A binder for this site had to solve two chemical problems at once: covering a greasy surface rich in tryptophan, proline and branched side chains, and accommodating the charged residues scattered around it. The target was a polyketide cyclase from the Terrabacteria group, possibly a single domain of the protein, and the binder was a nanobody. Nothing here was measured: every structure and every outcome is a computed prediction.

Target sequence: MQLANVHERTFHATPDQIGALLADLDAIWPAHITPAPRPQGGLLDAPPMLWQEFVRPGAARAFRVVAPPGIRGEHWFEVWRVEGGAVLRHTIAGEASGEYETIWRERIEPVHDRVLEALFDNLGSLLELH

Starting nanobody: QVQLVESGGGLVQPGGSLRLSCAASGFTLDNYIMAWFRQAPGKEREGVSWLVTDNGFTTYVDSVKDRFTISRHNANNTVYLQMNMLKPEDTAIYYCAAINLILIFLGGEEYTYWGQGTQVTVSS

The predicted pose of the binder on its target:
């Protein structure tokens, strides 16, 4: 099963203003929908290899998901200028197989959609305060 | 406070068995993929086994399939890795991880809980 999920929204802001908020996802995290499950500092001796942030040309931030077997892909943010503002897009591209096809449809994607739209709502609220 | 604590590592001969435990505190295991990772000397950390807590679905890498079993005990917020027919190449530090199932495609590795690791040594 191919995974494809796209959320985008236009803001009355510059790409630099949006990019600054994306640099710290905790600041725009929608804690009312799901807690931010940040690990405690100092509990790990080495960085984990589960999700790797990497440079994707044209992306503001990009992440590769390599585990578990049966679900994997990439997700990234893009910001570009348009007349009167900028567009923010988040994209997932990947694949799921076996039980992860059902888990994606029934568990992951529905909650991802809610969390991501709330994250964009929080980002928009912070942009309006300036 | 969220914490994962591994135990049960040690020295064992080839062909032997060990059972690792991962005790979770400060959160419930619901909506997580509980996982075991390992890191051998001079190698990158690699995934070994995964358990989807909601439905009990398990996954293993090929190198441990049919030798290792991941399991959960409902009453004690603990995940186990039963390791049978151990080989010298299984020598590593074993880490427990709690991967937020719902957030797997949002943010980075900072949203995963990790334990401190427990050493497994398989040697004659």
């Amino acid at each position: 099963m191919q995974l494809a999920n796209v959320h985008e929204r236009t803001f009355h802001a510059t790409p630099d203003q949006i990019g600054a908020l994306l640099a710290d996802l905790d600041a725009i995290w929608p804690a009312h929908i799901t807690p931010a499950p940040r690990p405690q500092g100092g509990l790990l001796d080495a960085p984990p290899m589960l999700w790797q942030e990497f440079v994707r040309p044209g992306a503001a931030r990009a992440f590769r998901v390599v585990a578990p077997p049966g679900i994997r892909g990439e997700h990234w943010f893009e910001v570009w200028r348009v007349e009167g503002g900028a567009v923010l897009r988040h994209t997932i591209a990947g694949e799921a197989s076996g039980e992860y096809e059902t888990i994606w449809r029934e568990r992951i994607e529905p909650v991802h959609d809610r969390v991501l739209e709330a994250l964009f709502d929080n980002l928009g609220s912070l942009l309006e305060l300036h | 406070q969220v914490q994962l604590v591994e135990s049960g590592g040690g020295l064992v001969q080839p062909g032997g068995s060990l059972r690792l435990s991962c005790a979770a505190s400060g959160f419930t295991l619901d909506n997580y993929i509980m996982a075991w990772f390992r890191q051998a000397p001079g190698k990158e950390r690699e995934g070994v086994s995964w358990l989807v807590t909601d439905n009990g679905f398990t996954t293993y890498v090929d190198s441990v399939k049919d030798r290792f079993t991941i399991s959960r005990h409902n009453a004690n917020n603990t995940v186990y890795l039963q390791m049978n027919m151990l080989k010298p190449e299984d020598t590593a530090i074993y880490y427990c991880a709690a991967i937020n199932l719902i957030l797997i495609f949002l943010g980075g590795e900072e949203y995963t809980y990790w334990g401190q690791g427990t050493q497994v040594t398989v040697s004659s």

Residues are numbered sequentially along each chain, without an antibody numbering scheme. Every swap was made in the nanobody, and each trial was compared with the incumbent, the best design up to that point.

## Trial 1: D54Y, I104Y, E109Q and E110V

In CDR2, D54 formed a salt bridge with target R107. In CDR3, I104 lay against target W51, V65 and I108, E109 hydrogen-bonded to the target's L50 backbone, and E110 made only glancing contacts.

Predicted affinity fell sharply, and no reliable binding geometry emerged. Tyrosine may have been too bulky for position 104, but any of the swaps could have contributed.

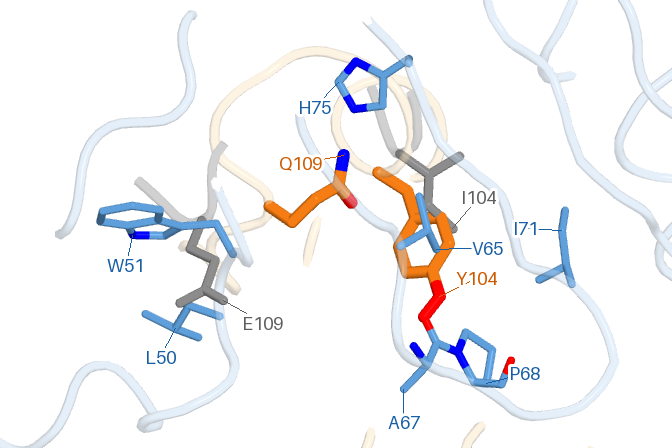
I104Y and E109Q near target L50, W51 and V65, with old side chains gray, new ones orange and target residues blue. In every panel, a dashed line is a polar contact in that particular model; a bond that most other predictions lack is treated as absent in the text.

## Trial 2: N55T and I102D

N55 in CDR2 brushed target E99 and I103, while I102 in CDR3 rested on target V111.

Predicted affinity increased, and this became the incumbent. D102 kept the V111 contact and added a salt bridge to target R107, whereas T55 only grazed the surface. Pairing an acid with that arginine is the likelier explanation, though neither swap was tested alone.

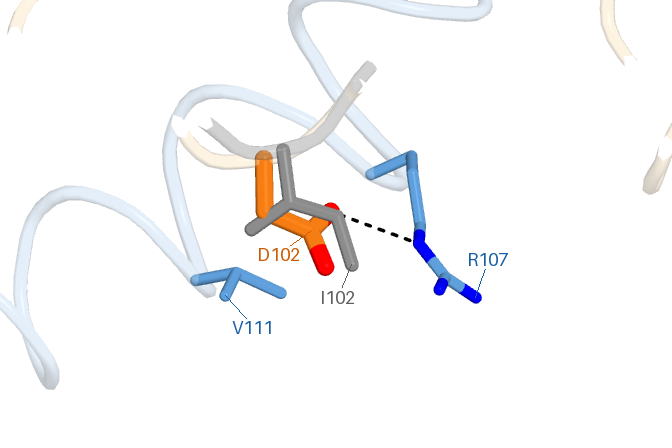
I102D beside target R107 and V111.

## Trial 3: Y32W, I99S, F105R and Y111G

Y32 in CDR1 skimmed target P35. In CDR3, I99 touched target L50 and W51, Y111 touched target L25 and W29, and F105 sat in a pocket lined by target L3, V65, I71, I92 and W104.

The modelled interaction got much weaker, with no dependable pose. Putting a charge in that oily pocket was probably costly, as was perhaps stripping the neighboring hydrophobic contacts.

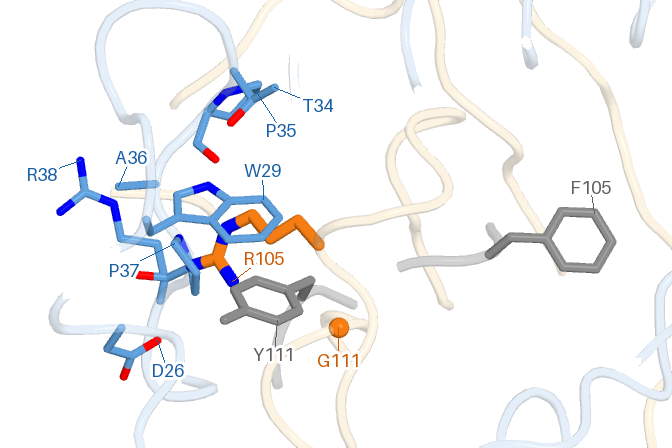
F105R and Y111G, shown with target W29, P35 and P37.

## Trial 4: N31L, D102T, Y111W and Y113F

N31 in CDR1 hydrogen-bonded to target R107, the partner of D102's salt bridge. In CDR3, Y111 lay on target L25 and W29, and Y113 on target R38.

Predicted affinity held about level, so the incumbent stayed. Both polar links to R107 vanished, while W111 added target P37 and F113 settled along target P35 to P37. Extra packing may have offset the lost bonds.

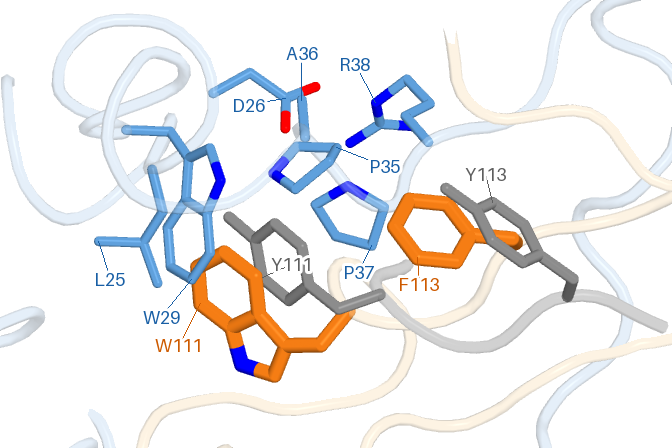
Y111W and Y113F with target W29, P35, P37 and R38.

## Trial 5: F57Y

F57 in CDR2 leaned on the target's helical residues E99 and Y100. The swap added just a hydroxyl.

It was expected to help, and was carried forward. Y57 touched the same residues, while farther away the binder's L103 reached target P35 and its E110 formed a backbone hydrogen bond with target R38. A hydroxyl may suit this partly polar patch, but the local contacts did not explain the gain.

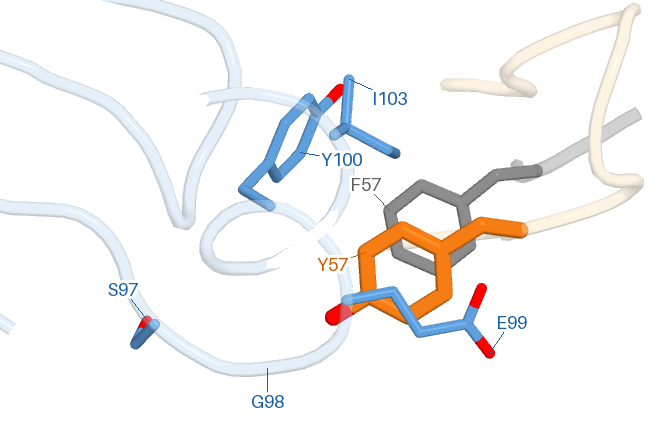
F57Y next to target E99 and Y100.

## Trial 6: I99M, D102M, F105N and L106Q

These swaps all lay in CDR3. I99 touched target L50, D102 paired with target R107, F105 filled its pocket, and L106 contacted target W29, H112 and L116.

Predicted affinity dropped steeply, and the complex could not be modelled with confidence. The amides at 105 and 106 probably made poor substitutes for hydrophobic side chains, and the acid at 102 was gone too.

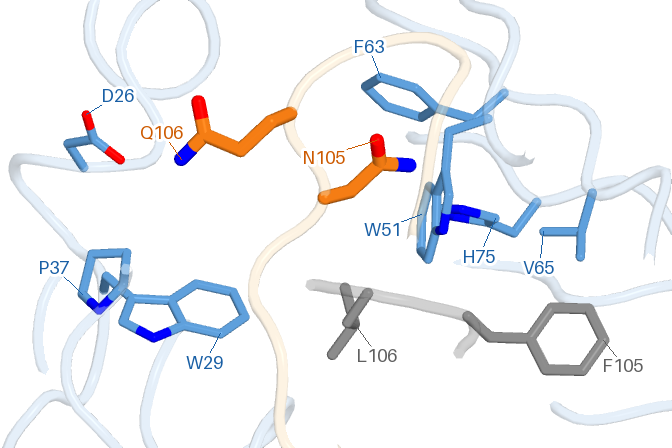
F105N and L106Q among target W29, W51, V65 and H75.

## Trial 7: I104P and G108R

Within CDR3, I104 nestled against target V65 and I108, and G108 lightly touched target W51.

The pair was expected to hurt badly and gave no trustworthy pose. Proline restricts the backbone, and replacing glycine with arginine adds bulk and charge, so either might have distorted the loop.

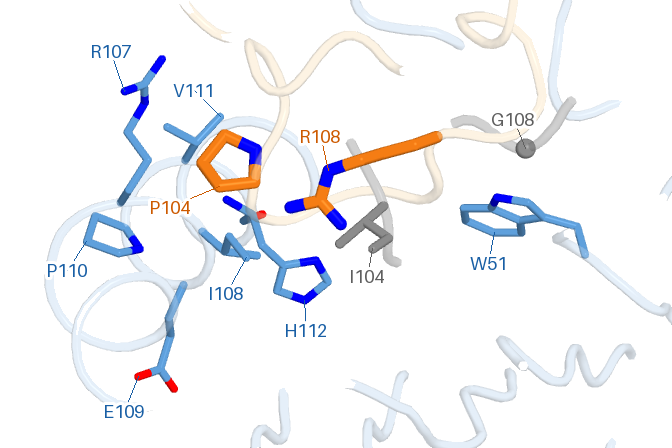
I104P and G108R with target W51, R107 and I108.

## Trial 8: E110L

E110 in CDR3 made a backbone hydrogen bond to target R38, but also sat near the like charge of target D26.

The modelled interaction was essentially unchanged, and the swap was not kept. L110 only grazed target R38 and P39. Relief from repulsion may have balanced the missing bond, or the position may matter little.

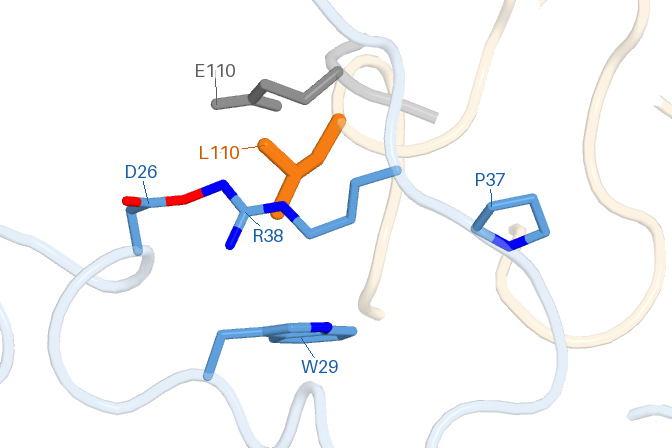
E110L near target D26, P37 and R38.

## Trial 9: L29S

L29 in CDR1 had no persistent contact with the target.

Predicted affinity decreased, and the incumbent stood. S29 made no lasting contact either, yet CDR3 lost interactions with target W29, P35 and R38. That suggests an indirect effect on how the loops sat, in this sequence at least.

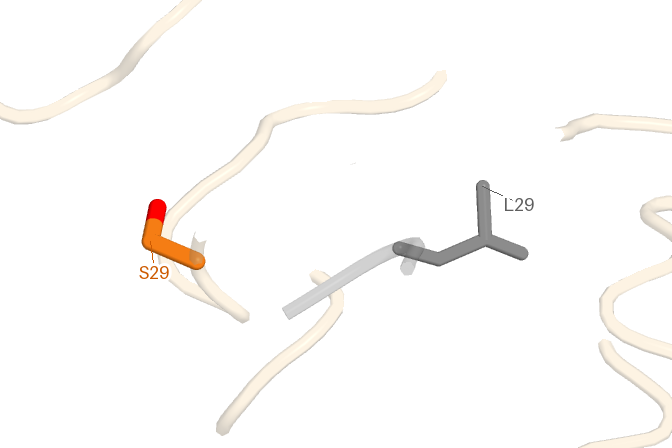
L29S, with no target residue close enough to be drawn.

## Trial 10: I104R

Here the CDR3 isoleucine that lay against target V65 and I108 was replaced on its own.

The modelled interaction became far weaker, leaving no convincing pose. This isolated position 104 as sensitive, probably because a long, charged side chain could not fit a space suited to a compact hydrophobic one.

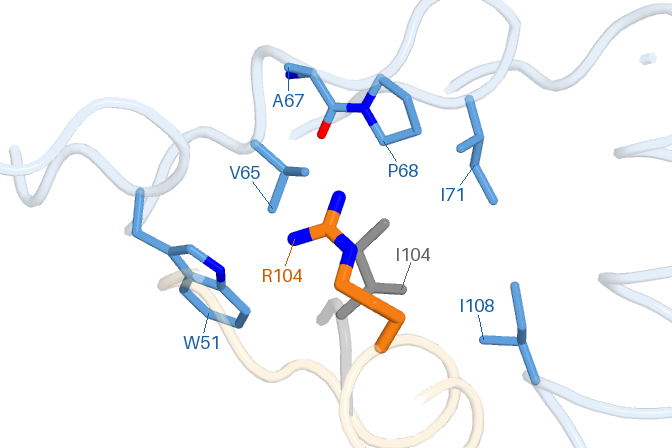
I104R with target W51, V65, I71 and I108.

## Trial 11: V52Y, L101P, I104T and Y111R

V52 in CDR2 contacted target Y100 and I103. In CDR3, L101 touched target I103 and I108, I104 touched target V65 and I108, and Y111 spanned target W29 and P35 to P37.

Predicted affinity fell a long way, and the binder's placement was uncertain. Several nonpolar contacts were disturbed together, so no single swap could be blamed.

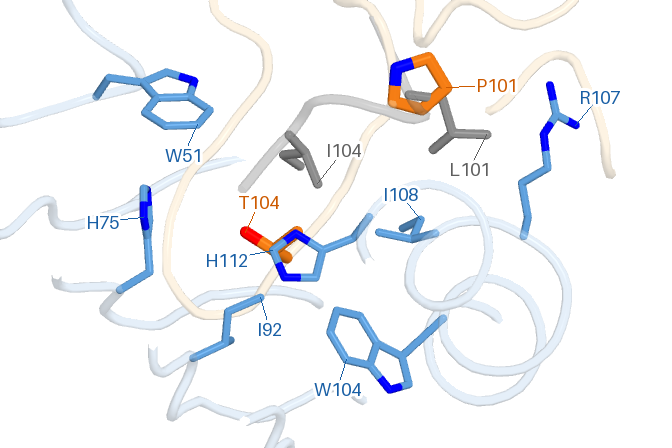
I104T and L101P with target W51, W104 and I108.

## Trial 12: L29S, D54L, G107A and T112F

L29 in CDR1 had no regular partner, and D54 in CDR2 formed a salt bridge with target R107. In CDR3, G107 skimmed target W29 and W51, and T112 skimmed target L50.

Predicted affinity rose, and all four swaps entered the incumbent. F112 now covered target L50 and W51, and L54 lay against target R107, which gained a salt bridge to the binder's D30. S29 and A107 made only faint contacts. The new aromatic packing is a plausible cause, though it was not isolated. L29S had been unfavorable alone, so its cost was either outweighed or dependent on context.

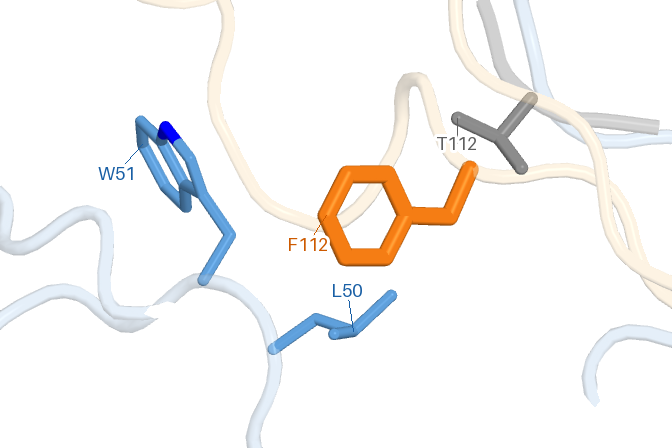
T112F beside target L50 and W51.

## Trial 13: N31G and Y111S

N31 in CDR1 rested against target R107, and Y111 in CDR3 against target P37.

Shrinking both was expected to hurt, and the variant was set aside. G31 scarcely reached R107, S111 touched target W51 instead of P37, and the binder's D30 lost its salt bridge. The smaller residues probably left both patches less well covered.

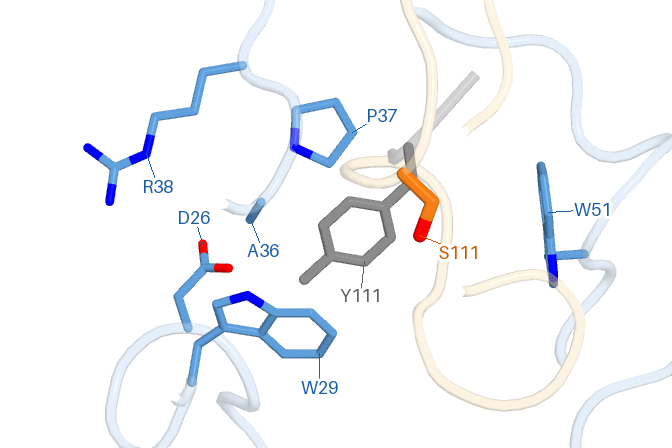
Y111S with target W29, P37 and W51.

## Trial 14: L103I

L103 in CDR3 contacted target W29, P37 and V115.

Predicted affinity barely moved, and leucine was retained. I103 kept W29 and P37 but lost V115, while the binder's S29 gained a hydrogen bond to target R107. This patch seemed to accept either branched shape.

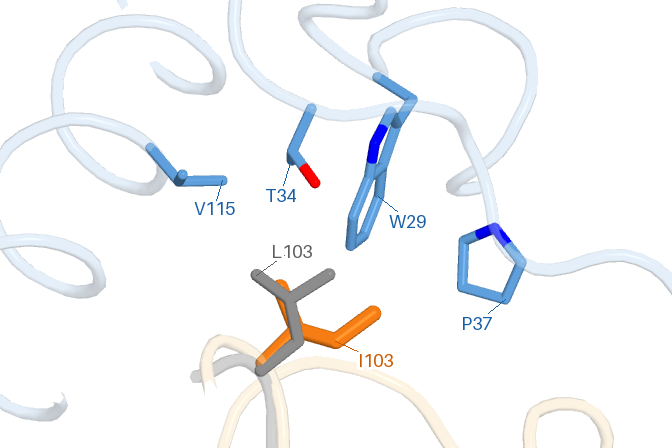
L103I among target W29, P37 and V115.

## Trial 15: D30A, N31D, Y57F and Y113K

In CDR1, D30 formed a salt bridge with target R107, and N31 lay against the same arginine. Y57 in CDR2 touched target E99 and Y100. Y113 in CDR3 rested on target R38 and hydrogen-bonded to its backbone.

Predicted affinity decreased greatly, and the swaps were dropped. D31 took over the salt bridge as A30 lost contact, F57 kept its partners, and K113 preserved the backbone bond while shifting toward target Q40. Undoing F57Y and placing a positive charge near R38 may both have cost something, but the contacts did not explain so large a fall.

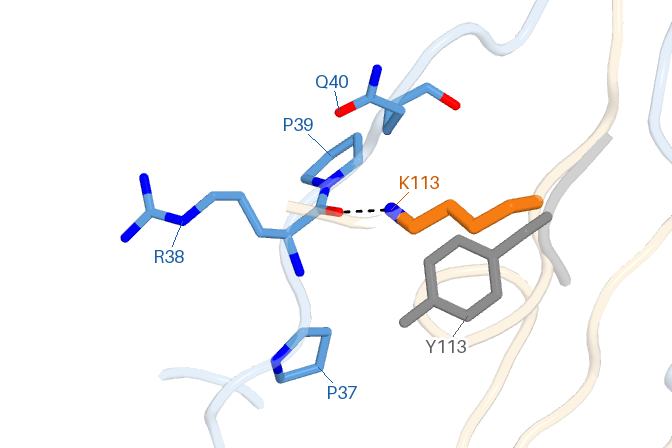
Y113K near target R38, P39 and Q40.

## What the target wants

The best design came from trial 12 and carried L29S, D54L, N55T, F57Y, I102D, G107A and T112F. Its predicted affinity was far above the starting nanobody's, with a confidently modelled interface.

Final nanobody: QVQLVESGGGLVQPGGSLRLSCAASGFTSDNYIMAWFRQAPGKEREGVSWLVTLTGYTTYVDSVKDRFTISRHNANNTVYLQMNMLKPEDTAIYYCAAINLDLIFLAGEEYFYWGQGTQVTVSS

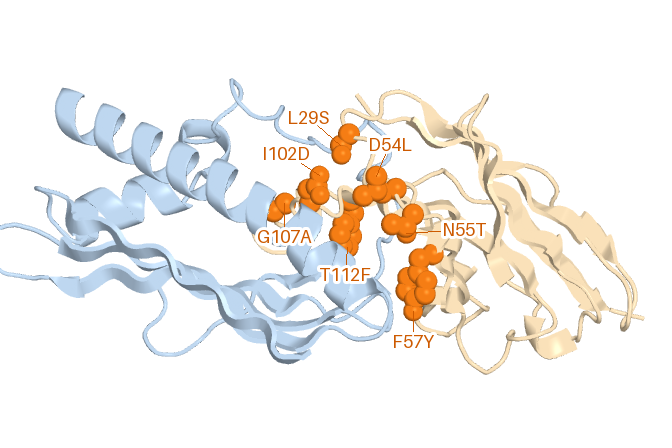
The final complex, with the target pale blue, the binder pale orange and the side chains that differ from the start as orange spheres.

The predictions favor a hydrophobic CDR3 core: F105 in the pocket around target V65, I71, I92 and W104, compact I104 beside it, and L106 and leucine or isoleucine at 103 against target W29. Around that core, they favor aromatics at binder 111 over target P37, at 112 over target L50 and W51, and tyrosine at 57 against target E99 and Y100. Target R107 appears to suit nearby acids, here the binder's D30 and D102, although a salt bridge alone did not guarantee a gain.

The clearest thing to avoid is arginine at binder 104. More broadly, every variant that replaced I104 or F105 was predicted to bind far more weakly, though most carried other swaps as well.